# Nanobody edits at the interface with a barstar-domain protein

## The starting design

The target is a barstar (barnase inhibitor) domain-containing protein from a Flavobacteriales bacterium, and the sequence used may be a single domain of it. The binder is a 121-residue nanobody. All structures and binding outcomes here come from computation, not measurement.

Target sequence: MIPQVYFYFDSNNIYNQLIKNQKEFFECADKGSEFVCFVNVSNIEDLKSFIKYLKEEINLNMGEIGELTSEIWDGYGFDELEPHFGEETSEKIIDESWAYLYDLFPN

Starting design: QVQLVETGGGSVQAGDSLTLSCAASERLFGVKEMGWYRQVPGKEREPVAALRGPRGRENYADSVEGRFTISRDNAKNTMYLRMSSLKPEDTAVYYCAAEIIKGGGTTEDYWGQGTQVTVSS

Residues are numbered sequentially along each chain, not by an antibody scheme. The starting design has no reliably predicted position on the target. It serves as the initial running best, and each mutant is made from, and compared with, the running best of the moment.

## CDR2 and the base of CDR3

The first mutant carries P54->A in CDR2. With the starting pose uncertain, no contacts can be assigned to the proline. Given this edit, the mutant is expected to surpass the running best in binding the target. It takes up a defined pose in which A54 lies against target I94 and makes a backbone hydrogen bond to target E91. Alanine restores the backbone NH that proline lacks and frees the loop from the ring's constraint, either of which may help CDR2 settle. The edit is carried forward.

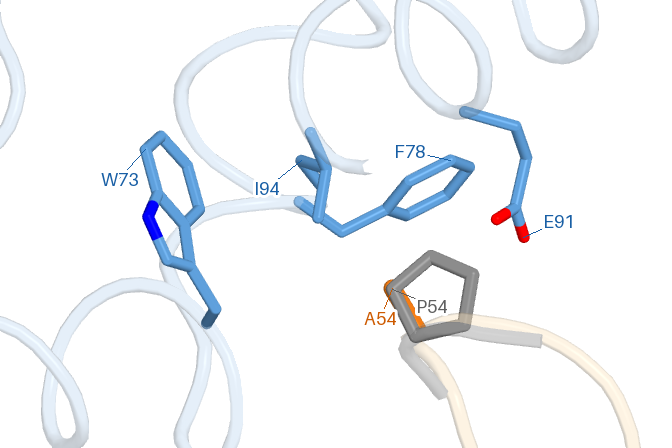
P54->A near target W73, F78, E91 and I94, with the old side chain in gray, the new one in orange and target residues in blue. The close-ups each come from a single predicted structure, whose polar contacts are dashed; the text goes by what most predictions agree on, which may be fewer bonds.

The next mutant combines A54->P/D109->T. A54 has the contacts with target E91 and I94 just described, while D109 in CDR3 makes no lasting contact. The binder bearing both edits is predicted to underperform the running best, and its pose becomes uncertain. The return of proline would be enough to account for this, and the effect of T109 cannot be separated out. Neither edit is kept.

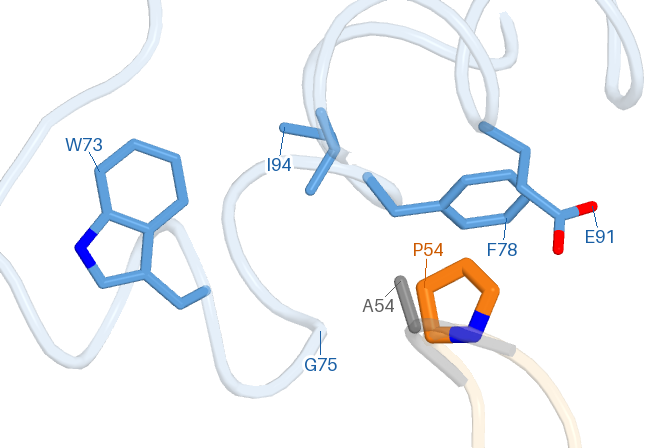
A54->P with target W73, G75, F78, E91 and I94.

## CDR1 and target E67, W98 and their neighbors

R27->H replaces an arginine that forms salt bridges with target E67 and D74 and a hydrogen bond with target S70. Against the running best, the edit is predicted to leave a much poorer binder, and no dependable pose remains. Histidine is shorter and mostly uncharged at neutral pH, so it probably cannot engage these carboxylates as arginine does. R27 stays.

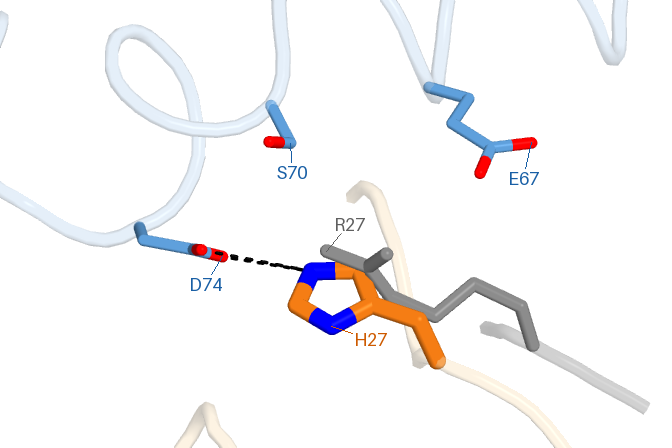
R27->H with target E67, S70 and D74.

G30->R puts a long, charged side chain where glycine only brushes target W98. In its presence, predicted binding is greatly diminished, and the binder can no longer be placed reliably. Although the target is acidic, added positive charge does not help here. There may be no room for the side chain, or the loop may need a backbone shape that favors glycine. G30 stays.

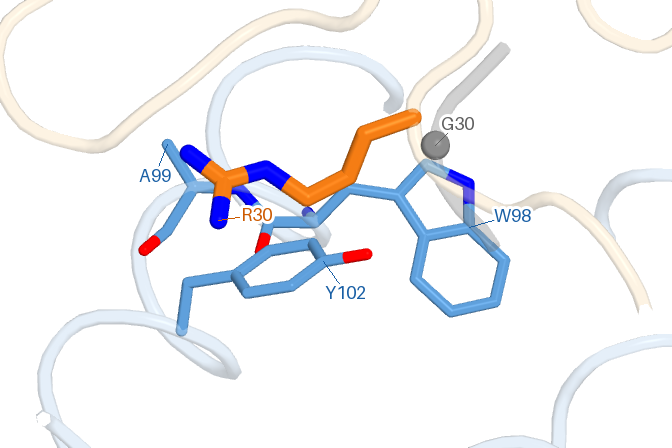
G30->R, with the mutant laid onto the earlier design's pose, beside target W98, A99 and Y102.

F29->H alters a ring that rests against target G66, E67 and W98, in a residue whose backbone hydrogen-bonds to target Y102. The mutant is predicted to stick to the target far worse than the running best, and its pose is unresolved. Histidine can offer the same backbone bond, so the likelier cause is its smaller, more polar ring, a poor substitute for phenylalanine against a helix surface and a tryptophan. F29 stays.

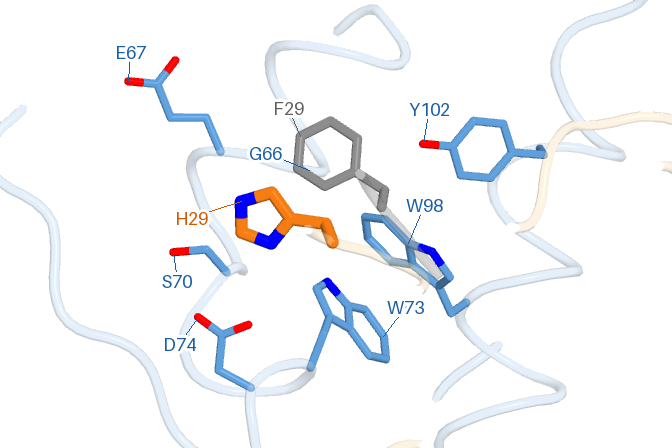
F29->H with target G66, E67, S70, W73, D74, W98 and Y102.

## CDR3 and target Y102

K102->R changes the CDR3 lysine that lies against target Y102. Given this edit, the mutant is expected to bind better than the running best. R102 keeps the packing and adds a hydrogen bond to the tyrosine. Its flat guanidinium group, rich in hydrogen-bond donors, plausibly suits a partner that is both aromatic and polar. The edit is carried forward alongside A54.

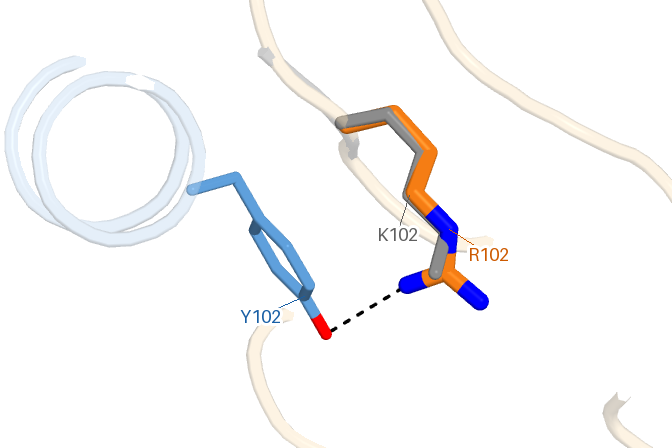
K102->R with target Y102.

I100->K/R102->Y changes two CDR3 residues. I100 only grazes target Y102, whereas R102 both lies against it and hydrogen-bonds to it. In the prediction, this binder falls far behind the running best and has no settled pose. A tyrosine may not reproduce the arginine's reach and charge, and a lysine at 100 may disturb the loop, but the pairing leaves their shares unknown. Both edits are dropped.

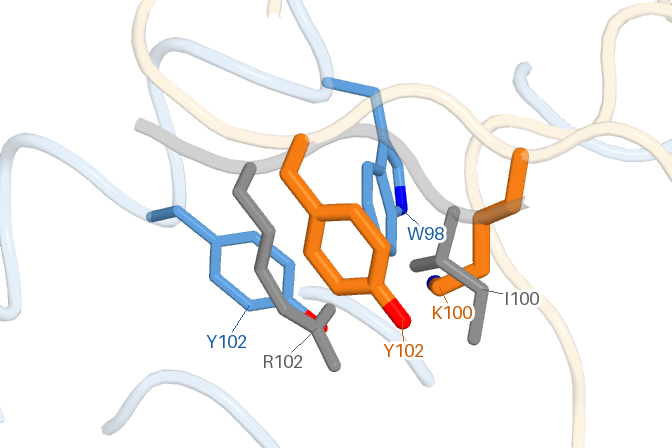
I100->K/R102->Y with target W98 and Y102.

## CDR1 and CDR2 at the acidic residues

R27->D/G53->S alters the arginine paired with target E67 and D74, along with a CDR2 glycine in faint contact with target E91. Against the running best, the edits are predicted to leave a far weaker binder, whose position is uncertain. Aspartate would set a negative charge beside the target's carboxylates, which makes repulsion a likely cause, although S53 is not tested alone. Neither edit is kept.

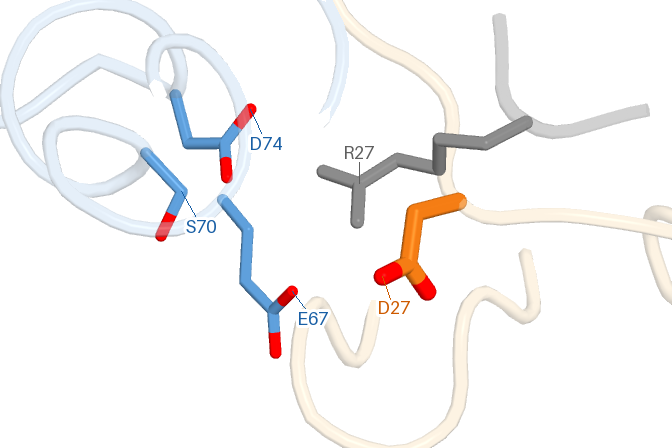
R27->D with target E67, S70 and D74.

R27->Q exchanges the same salt-bridging arginine for a neutral amide. With this edit, binding appears diminished in the model. The binder still has a defined pose, but Q27 merely skims target E67 and S70, and the salt bridges are gone. Together with the histidine and aspartate mutants, this suggests that the site needs positive charge and that polarity alone is insufficient. The contacts do not show why glutamine costs less than histidine. R27 stays.

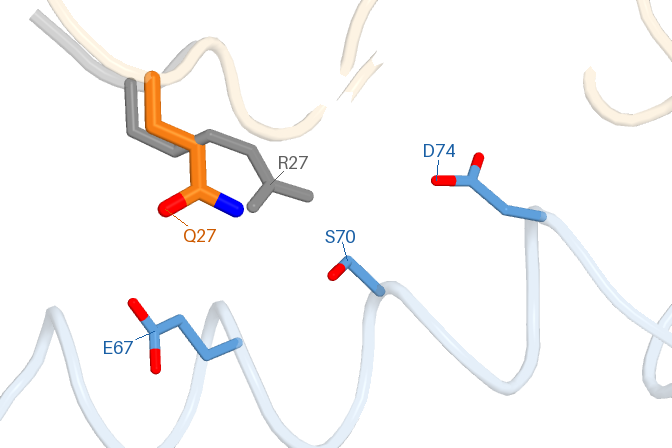
R27->Q with target E67, S70 and D74.

## The loops around target W98, Y102 and F78

R102->G removes the side chain that packs and hydrogen-bonds with target Y102. The mutant is predicted to hold the target far worse than the running best, and no reliable pose is found. Glycine can replace neither interaction and may also loosen CDR3. The edit is dropped.

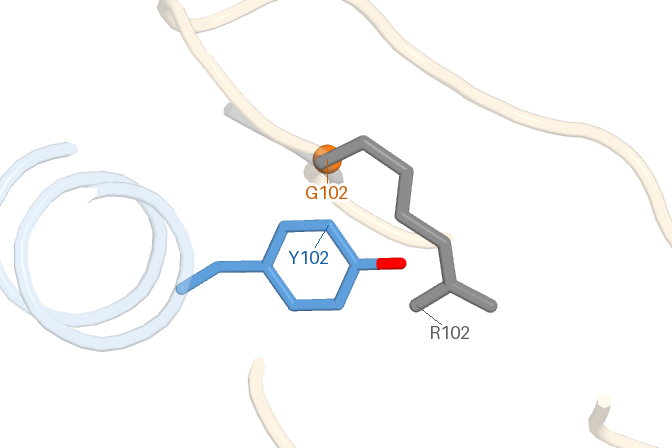
R102->G with target Y102.

R102->I offers target Y102 a branched hydrocarbon in place of the hydrogen-bonding arginine. Given this edit, the mutant is expected to fall well short of the running best, and its pose is again undefined. Nonpolar bulk does not seem to make up for the lost length, charge and hydrogen bond. R102 stays.

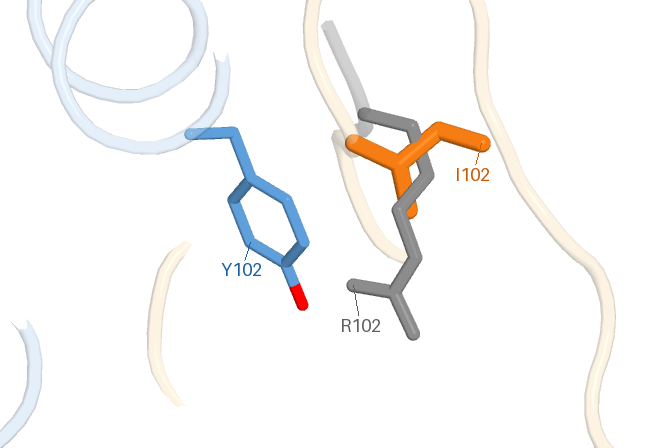
R102->I with target Y102.

G30->I places a hydrophobic side chain at the glycine that lightly touches target W98. The binder bearing it is predicted to underperform the running best by a wide margin, with no trustworthy placement. Since isoleucine and arginine are both unfavorable, the difficulty probably lies in space or backbone shape more than in polarity. G30 stays.

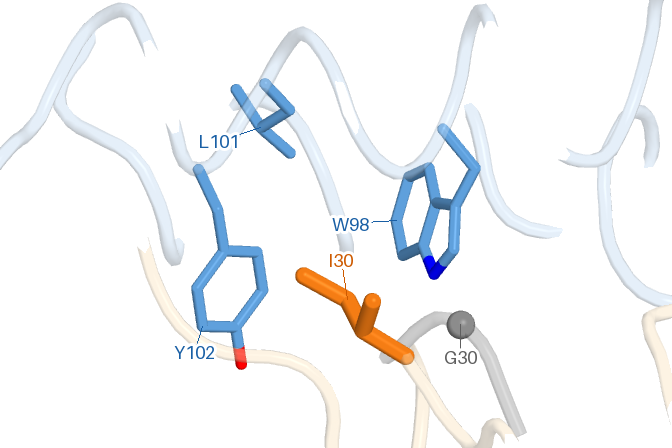
G30->I with target W98, L101 and Y102.

R55->M/G103->R edits CDR2 and CDR3 together. R55 lies against target F78 and forms salt bridges with target D79 and E82, while G103 is in marginal contact with target A99, Y102 and D103. The pair is predicted to leave a much poorer binder than the running best, and the pose is lost. Methionine could preserve the packing but not the salt bridges, and an arginine at 103 could crowd the target helix. Either may be responsible, and both are dropped.

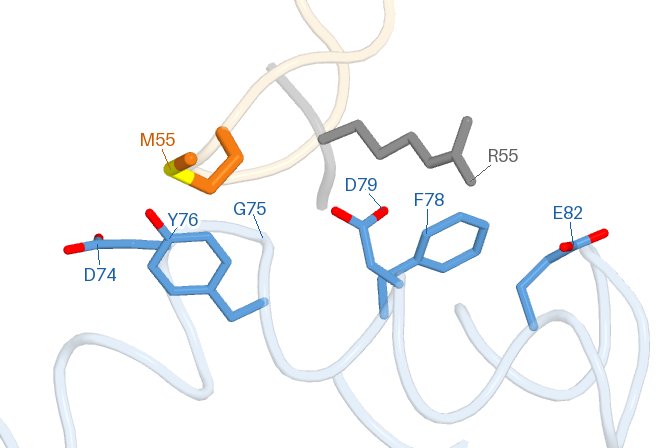
R55->M with target D74, G75, Y76, F78, D79 and E82.

G30->T/G105->M replaces two glycines, one brushing target W98 from CDR1 and the other brushing target A99 from CDR3. In the presence of these edits, modelled binding drops sharply and the pose is indeterminate. The result agrees with the other substitutions at 30, so it says little about M105 itself. Neither edit is kept.

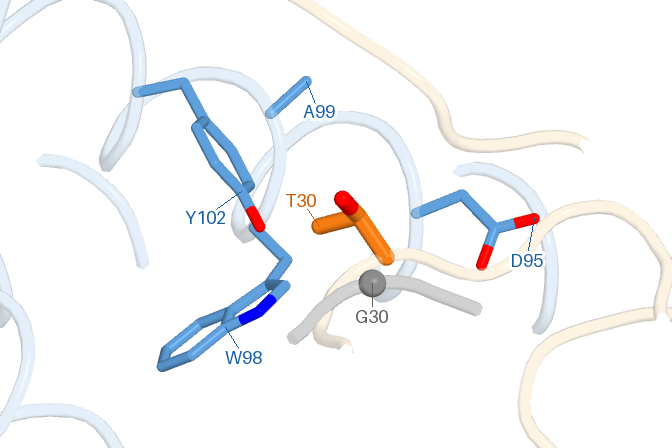
G30->T with target D95, W98, A99 and Y102.

G30->V tests a smaller hydrophobic residue at the glycine next to target W98. The mutant is predicted to stick far less well than the running best and cannot be positioned with confidence. Even this modest side chain seems to conflict with the available space or the loop's conformation. G30 stays.

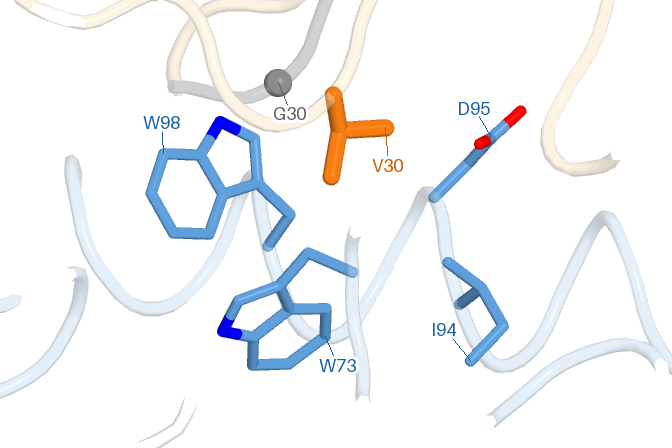
G30->V with target W73, I94, D95 and W98.

R102->L substitutes leucine for the arginine that rests on target Y102 and hydrogen-bonds to it. Given this edit, binding is expected to fall far below that of the running best, and the pose is unresolved. Leucine fares like isoleucine despite branching farther from the backbone, which suggests that this position calls for a long, basic side chain. R102 stays.

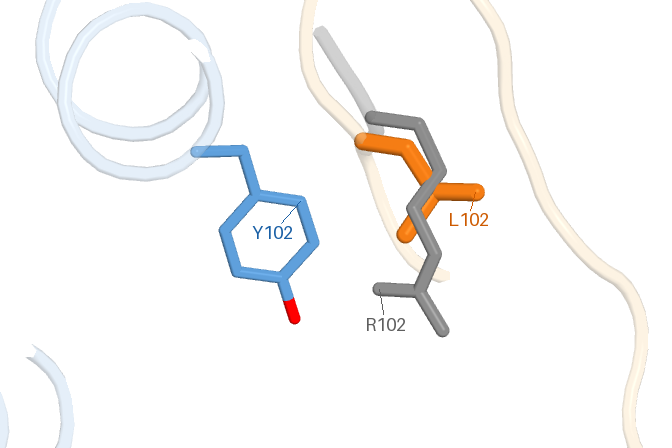
R102->L with target Y102.

## CDR2 at target E91, with CDR3

G53->V/I100->V changes two residues at the margin of the interface: G53 grazes target E91, and I100 grazes target Y102. The binder bearing these edits is predicted to outperform the running best by a large margin. Neither valine keeps a persistent contact with the target, but the neighboring CDR2 contacts shift. Binder R52 gains a salt bridge with target E91, and binder R55 now lies against E91 and pairs with target E87. The backbone hydrogen bond from A54 to E91 is lost, as is the salt bridge from R55 to target E82.

The gain is therefore probably indirect. V53 may restrict CDR2 to a shape that presents its arginines better, and V100 may adjust the seating of CDR3, but neither edit is tested alone. Both are carried forward.

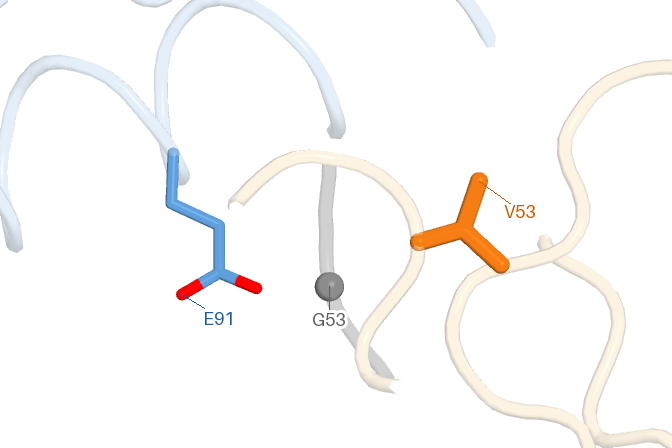
G53->V with target E91.

## The resulting complex

The best design overall carries G53->V/P54->A/I100->V/K102->R. It is predicted to bind far better than the starting design, and its interface is modelled with confidence.

Final design: QVQLVETGGGSVQAGDSLTLSCAASERLFGVKEMGWYRQVPGKEREPVAALRVARGRENYADSVEGRFTISRDNAKNTMYLRMSSLKPEDTAVYYCAAEVIRGGGTTEDYWGQGTQVTVSS

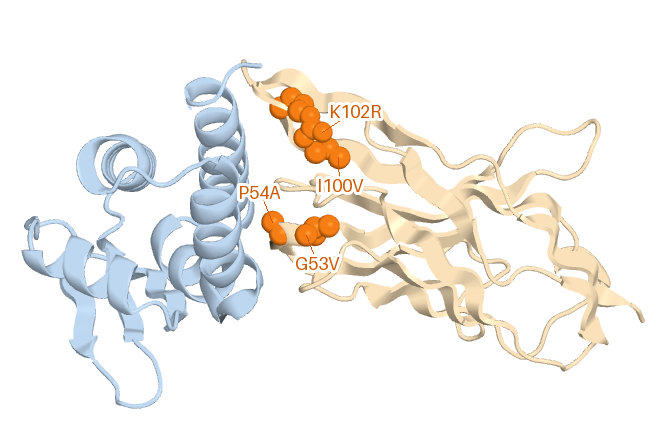
The whole final complex, with the target in pale blue, the binder in pale orange and the side chains that differ from the start as orange spheres.

## What this target wants from a binder

The modelled site is largely helical, with aromatic and nonpolar residues set among acidic ones. The predictions favor long, basic side chains facing the acids. Binder R27 pairs with target E67 and hydrogen-bonds to S70. In CDR2, R52 pairs with target E91, R57 with E87, and R55 with both while also lying against F78. Binder K32 pairs with target D95. Of these positions, only 27 is tested by single edits, and there arginine is preferred.

Near target W98 and Y102, the predictions favor close packing. Phenylalanine at binder position 29 covers target G63, G66, E67 and W98 and makes a backbone hydrogen bond to Y102. At binder position 102, arginine is preferred even to lysine, apparently because it both packs and hydrogen-bonds with the tyrosine. Other binder contacts are not probed by edits: I101 lies against target D95, W98 and A99, the G104 backbone bonds to target D103, and framework N74 touches target D74.

Loop shape also appears to matter. The predictions favor glycine at binder position 30, alanine at 54 against target I94, and valines at 53 and 100 taken as a pair. They disfavor proline at 54, every side chain tried at 30, histidine at 29, neutral or acidic residues at 27, and glycine or aliphatic residues at 102.